Nanobody design against a SPOR domain-containing protein

The target was a SPOR domain-containing protein from Propionibacteriales.

Target sequence: MYDGAVILESLRVGTELGEIPLVVRKLSRYAMSTASADQPKVWSVLEFGVDDSRAEDLAKTLSEALDAPGWYADFHNDDEIFVVFPGRVFRYARGDSGARAEAQEFGRTLKIPEPQLDWTF

Starting nanobody, numbered sequentially along the chain: DVQLQASGGGSVQAGGSLRLSCVASQNIYDFRELGWYRQVPGSQRERVALISSGKTYYAGSVEGRFTISRDNAKNSIYLQMNNLKPEDSAVYYCRAYGIFAYWGQGTQVTVSS

Predicted complex (target, then binder):
Amino acid sequence: MYDGAVILESLRVGTELGEIPLVVRKLSRYAMSTASADQPKVWSVLEFGVDDSRAEDLAKTLSEALDAPGWYADFHNDDEIFVVFPGRVFRYARGDSGARAEAQEFGRTLKIPEPQLDWTF
Amino acid sequence: DVQLQASGGGSVQAGGSLRLSCVASQNIYDFRELGWYRQVPGSQRERVALISSGKTYYAGSVEGRFTISRDNAKNSIYLQMNNLKPEDSAVYYCRAYGIFAYWGQGTQVTVSS
Repeated sequence: MYDGAVILESLRVGTELGEIPLVVRKLSRYAMSTASADQPKVWSVLEFGVDDSRAEDLAKTLSEALDAPGWYADFHNDDEIFVVFPGRVFRYARGDSGARAEAQEFGRTLKIPEPQLDWTF
Repeated sequence: DVQLQASGGGSVQAGGSLRLSCVASQNIYDFRELGWYRQVPGSQRERVALISSGKTYYAGSVEGRFTISRDNAKNSIYLQMNNLKPEDSAVYYCRAYGIFAYWGQGTQVTVSS
């Protein structure tokens, strides 16, 4: 099972994520001190699990649903990480600092604030 | 905000030992991941040791020599580093991760041959 988080405000208005089953782990709301001028100040965070067999489908679905330009979602298991940006999916082994740096650089091209480019290793 | 304070770095001869400590400003039981990372100037920060979901993970270069542990009562994370090598020289950072990541300020480890 992969575990991850998605910020509901990061999804385009009208998005429905009903086709791929998700295990709801936690729903929470946060006031965000690191939000950019173009991001809302309150984030609704869904922490979820997804079956191994559906992880790749979820990454594709999220890549199509994330609002441009400056959002991402991530999920991982013991072996691999998916980092998903609008129109782009990175999939790499856990602990691969080079691959992580490449995904971070892509996030910078989308003007995602540096404090937000700090997902799991 | 969560504050982490790392300590225990210093200079040591190759083959020596050091114990790093990291004290959190709140209960560390609440974090999903607790870890130690290191960085030399000009390189990416790399994972050294991690506690996640009751399992421990180590970089291959330190496995068998380093041990991560936690003490929930003291809100502390430790890294026991044995048989140190010059290539272990780096700034070591502790990290606590739940939804957001929090980092310590780092502690320098220098291993001379």

All structures and changes in binding described here were computed, not measured.

The first candidate put proline in place of Phe100 in the nanobody's CDR3, and predicted affinity fell. The phenylalanine had rested against the target's Tyr30 and Met32, and without it no reliable binding position emerged. Proline probably could not replace that aromatic contact in this setting. The starting design remained the reference.

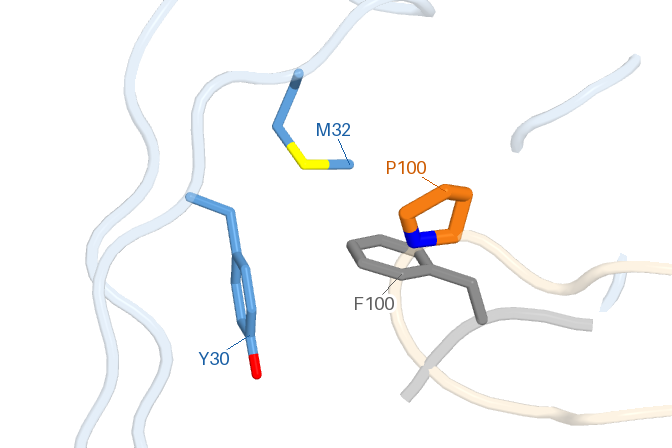
Proline in place of Phe100 near target Tyr30 and Met32, with the old side chain gray, the new one orange and target residues blue. Here and below, any dashes link polar atoms that lie close in one sampled model; the text counts only contacts that most of the models share.

With aspartate in place of Ala101 in CDR3, predicted binding was much weaker. Alanine had sat against the target's Asp118, so the mutation likely brought two negative charges together, although the new complex was too uncertain to show this.

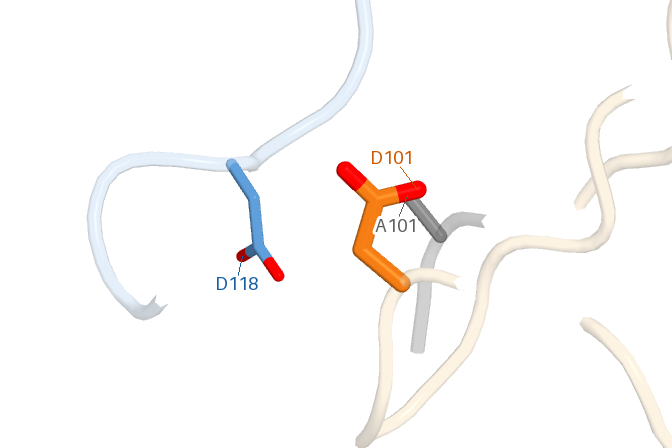
Aspartate in place of Ala101, with target Asp118.

Methionine in place of Leu50 in CDR2 raised predicted affinity. Both side chains only grazed the target's Arg94, so the contacts did not explain the gain. This candidate became the reference.

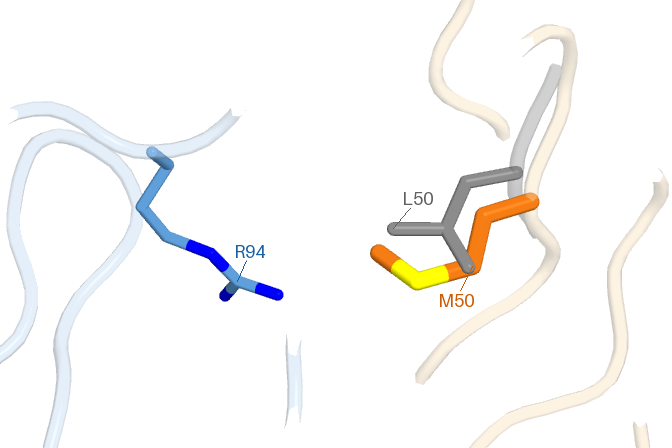
Methionine in place of Leu50, beside target Arg94.

The next candidate combined arginine in place of Asp30 in CDR1, tryptophan in place of Ser52 in CDR2 and proline in place of Phe100. It was predicted to bind more tightly and became the reference. Neither Asp30 nor Ser52 had made lasting contact, whereas Arg30 lay against the target's Tyr30 and Trp52 against its Asp3 and His76. The nanobody shifted, and Pro100 met target Thr34, Pro115 and Gln116.

In the shifted complex, nanobody Arg32 gained a salt bridge to target Asp74, and Tyr29 a backbone hydrogen bond to target Lys26. Framework contacts with target Ser97 disappeared, as did the hydrogen bond from Tyr57 to target Asp78. The new placement may explain why proline was now tolerated, but no single mutation could be credited.

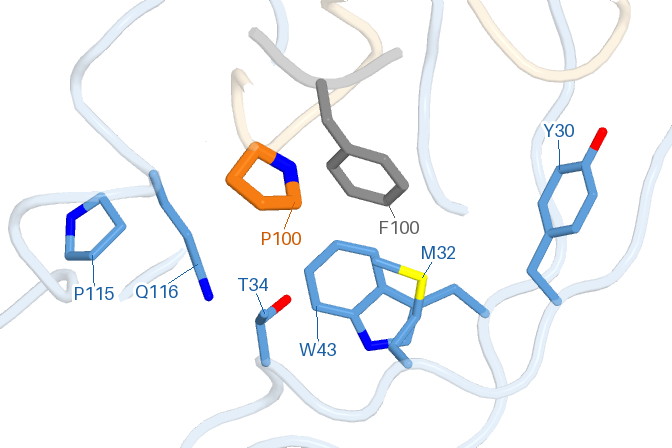
Proline in place of Phe100, among target Tyr30, Met32, Thr34, Trp43, Pro115 and Gln116.

Glutamate in place of Tyr57 in CDR2 strengthened predicted binding and was carried forward. The tyrosine no longer had a steady partner, while glutamate formed a salt bridge with the target's Arg94, which apparently outweighed repulsion from the nearby target Asp78. Nanobody Lys55 also gained a salt bridge to that aspartate, Ser53 a hydrogen bond to target Asp3, and Arg30 a backbone hydrogen bond to target Lys26.

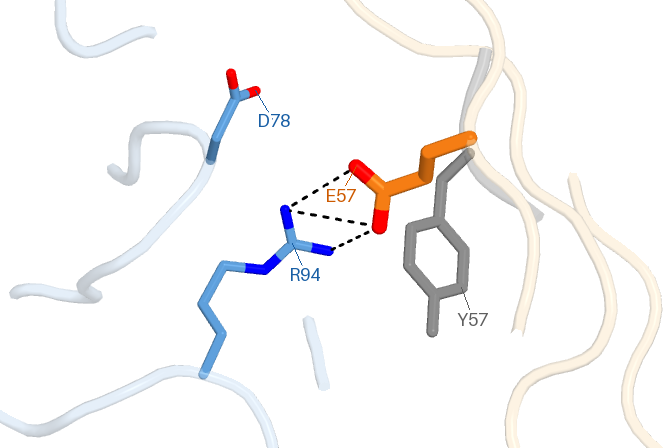
Glutamate in place of Tyr57, with target Asp78 and Arg94.

Phenylalanine in place of Arg32 and aspartate in place of Glu33, both in CDR1, were tried with histidine in place of Tyr97 in CDR3. Predicted affinity fell sharply. In the reference, Arg32 had formed a salt bridge and Tyr97 a hydrogen bond with target Asp74, while Glu33 had hydrogen-bonded to target Thr120. The candidate could not be placed reliably, perhaps because this polar network was disrupted.

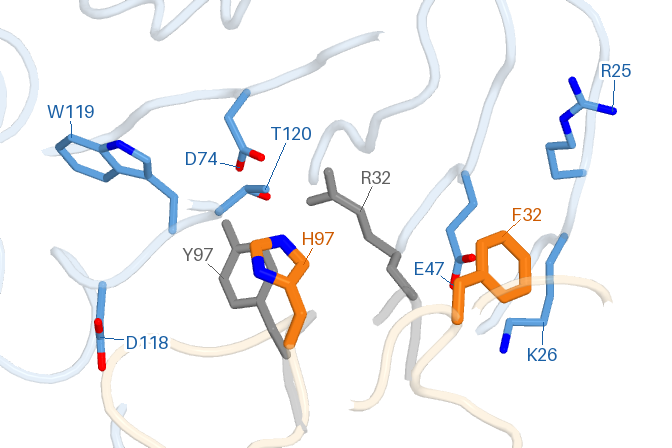
Phenylalanine in place of Arg32 and histidine in place of Tyr97, overlaid on the reference pose near target Glu47, Asp74, Asp118 and Trp119.

A candidate with valine in place of Ala101 was predicted to bind far more weakly. Valine still touched target Asp118, but nanobody Ile99 lost target Tyr72, Tyr29 lost its packing against target Lys26, and Pro100 traded target Thr34 for Met32. A new hydrogen bond from Glu33 to target His76 did not compensate. Together with the aspartate result, this suggested little room beyond alanine's methyl group.

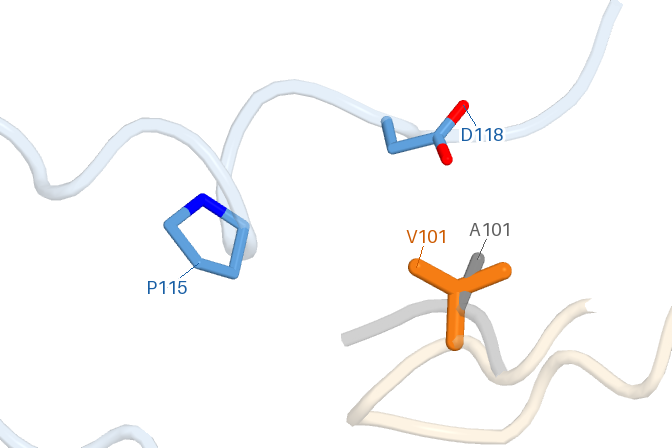
Valine in place of Ala101, beside target Pro115 and Asp118.

Lysine in place of Arg95 in CDR3 greatly lowered predicted affinity. Despite lying near the target's Arg100, the arginine had hydrogen-bonded to the backbone of target Asp118 and Trp119 and leaned on Phe121. Lysine kept the charge but gave no dependable complex, suggesting that arginine's flat group of hydrogen bond donors was what mattered.

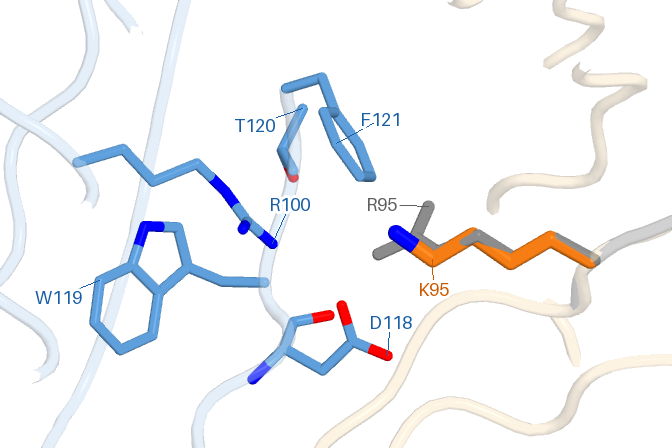
Lysine in place of Arg95, overlaid on the reference pose with target Arg100, Asp118, Trp119, Thr120 and Phe121.

Predicted binding was much weaker with valine in place of Ile99 in CDR3. Isoleucine had nestled among the target's Ile7, Trp43, Tyr72 and Gln116, while valine only brushed Trp43. Being one carbon smaller, it probably left this largely hydrophobic site underfilled.

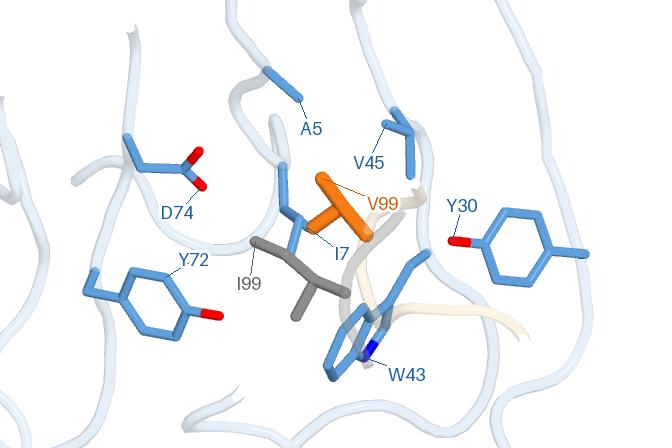
Valine in place of Ile99, among target residues including Ile7, Trp43 and Tyr72.

Another candidate carried tyrosine in place of Trp52, phenylalanine in place of Tyr97 and leucine in place of Ile99. Its predicted affinity dropped steeply, and its position on the target was uncertain. The mutations shrank the ring that had covered target Asp3, His76, Asn77 and Asp78, removed the hydroxyl that had bonded to target Asp74, and reshaped the side chain facing target Trp43. Any of these could have contributed.

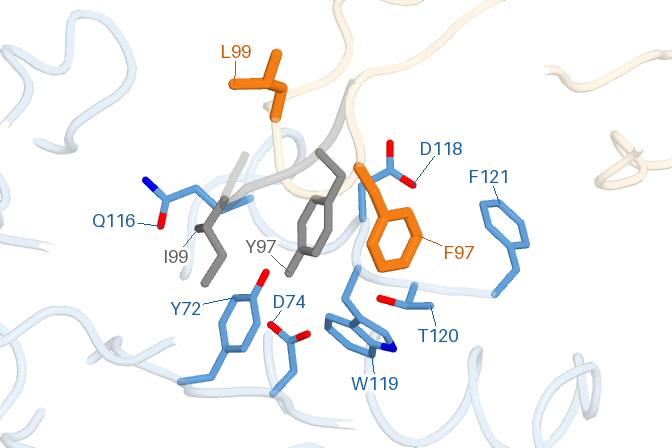
Leucine in place of Ile99 and phenylalanine in place of Tyr97, overlaid on the reference pose near target Tyr72, Asp74, Gln116 and Trp119.

Isoleucine in place of Arg30, threonine in place of Ser53 and phenylalanine in place of Tyr102, one in each CDR, together made predicted binding far weaker. Arg30 had contacted target Lys26 and Tyr30, Ser53 had hydrogen-bonded to target Asp3, and Tyr102 had only skimmed target Met32. No clear binding mode emerged, and the three effects could not be separated.

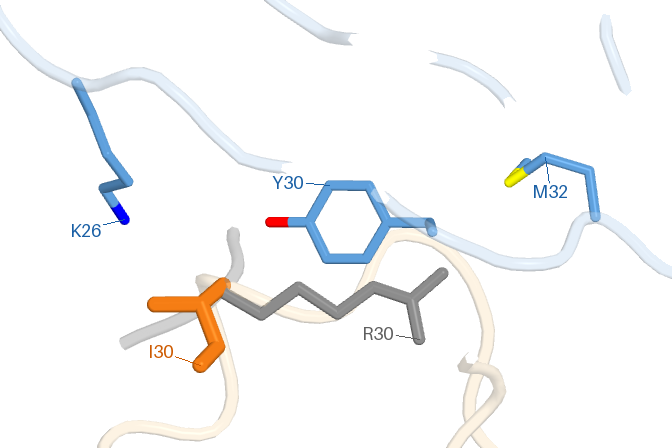
Isoleucine in place of Arg30, with target Lys26, Tyr30 and Met32.

With valine in place of Arg95, predicted affinity fell a long way. Valine made no lasting contact with the target, and nanobody Tyr97 lost its hydrogen bond to target Asp74 while gaining contact with Thr120. As with lysine, the likely cost was the loss of arginine's particular hold on the target backbone.

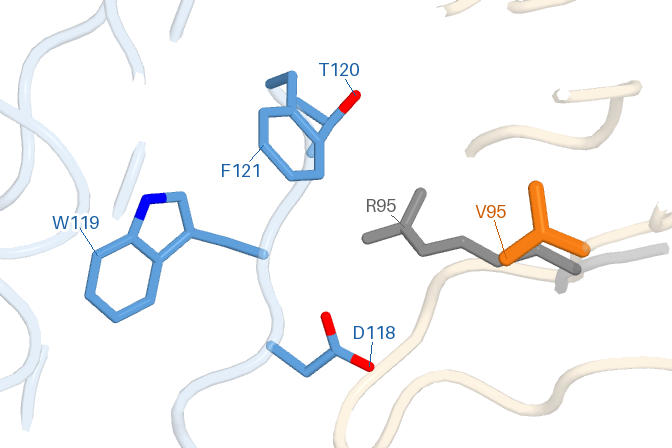
Valine in place of Arg95, with target Asp118, Trp119, Thr120 and Phe121.

Proline in place of Glu33 left predicted binding much weaker. Glutamate had lain against target Thr120 and hydrogen-bonded to it. Proline's side chain could not form that bond and may also have strained CDR1, though the complex was too poorly defined to tell.

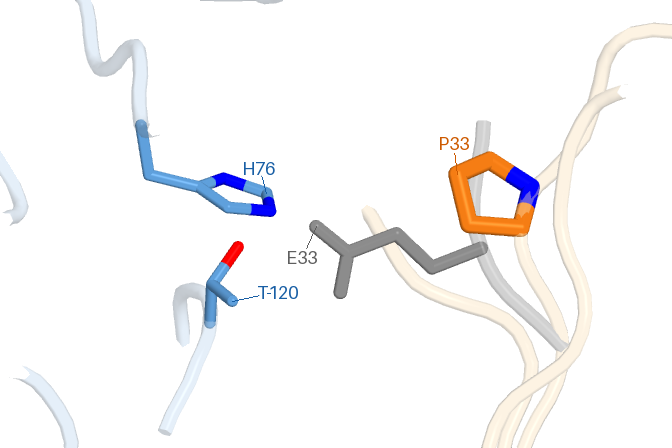
Proline in place of Glu33, overlaid on the reference pose beside target His76 and Thr120.

With asparagine in place of Arg32, the nanobody was predicted to bind far more weakly. Arginine had stretched along target Gly4, Ala5 and Glu47 and paired with Asp74. The candidate found no convincing position, plausibly because a short, neutral side chain lacked the reach and charge for this acidic patch.

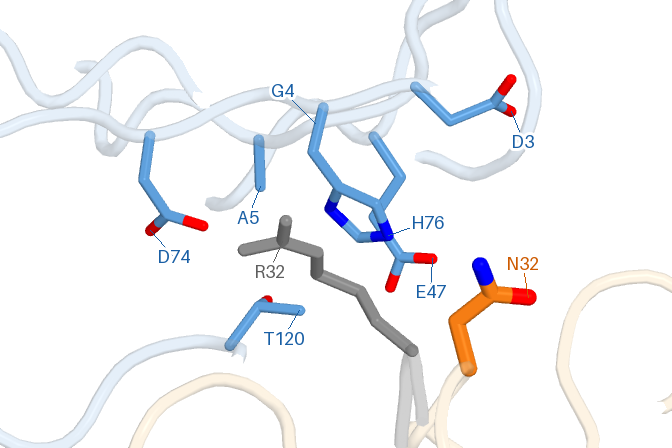
Asparagine in place of Arg32, overlaid on the reference pose near target Gly4, Ala5, Glu47 and Asp74.

Phenylalanine in place of Trp52 caused a large fall in predicted affinity. The smaller ring still met target Asp3 and His76 but no longer reached Asn77 or Asp78. The hydrogen bonds from nanobody Arg30 and Ser53 and the salt bridge from Lys55 also disappeared, suggesting that tryptophan helped seat the surrounding loops.

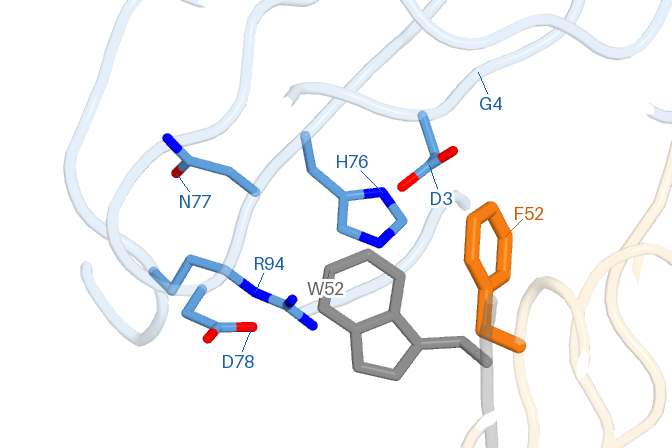
Phenylalanine in place of Trp52, near target Asp3, His76, Asn77 and Asp78.

Threonine in place of Glu33 weakened predicted binding greatly and gave no trustworthy complex. Although able to form hydrogen bonds, threonine may have been too short to reproduce glutamate's bond to target Thr120. Every candidate that replaced Glu33 had shortened its reach.

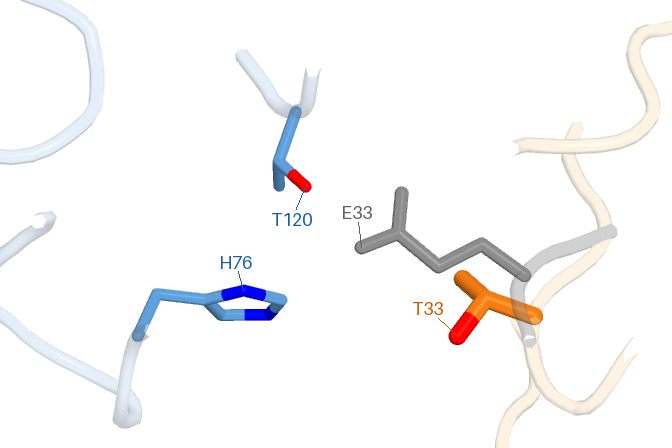
Threonine in place of Glu33, overlaid on the reference pose with target His76 and Thr120.

The best design overall carried arginine in place of Asp30, methionine in place of Leu50, tryptophan in place of Ser52, glutamate in place of Tyr57 and proline in place of Phe100. It was predicted to bind far more tightly than the starting nanobody, with a confidently modelled interface.

Final nanobody: DVQLQASGGGSVQAGGSLRLSCVASQNIYRFRELGWYRQVPGSQRERVAMIWSGKTEYAGSVEGRFTISRDNAKNSIYLQMNNLKPEDSAVYYCRAYGIPAYWGQGTQVTVSS

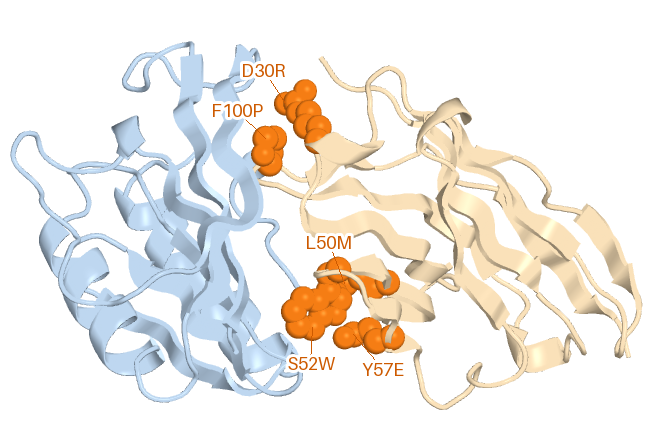
The whole final complex, with the target pale blue, the nanobody pale orange and side chains that differ from the start as orange spheres.

The predictions favored a nanobody whose CDR3 offered arginine at 95 to the backbone of target Asp118 and Trp119, isoleucine at 99 to the hydrophobic site around target Trp43, and a small alanine at 101 beside target Asp118. In CDR1 they favored long, charged side chains, with Arg32 facing target Asp74 and Glu33 reaching target Thr120. In CDR2 they preferred a broad tryptophan at 52, glutamate at 57 opposite target Arg94 and, for unclear reasons, methionine at 50. Nanobody Arg30 and Tyr97 also made contacts but were never varied alone, and Pro100 was favored only alongside Arg30 and Trp52.

The changes to avoid, on these predictions, were extra bulk or negative charge at nanobody position 101 and smaller side chains at 32, 33, 52, 95 or 99. Even close substitutes, such as lysine for Arg95, valine for Ile99 and phenylalanine for Trp52, were predicted to bind far more weakly.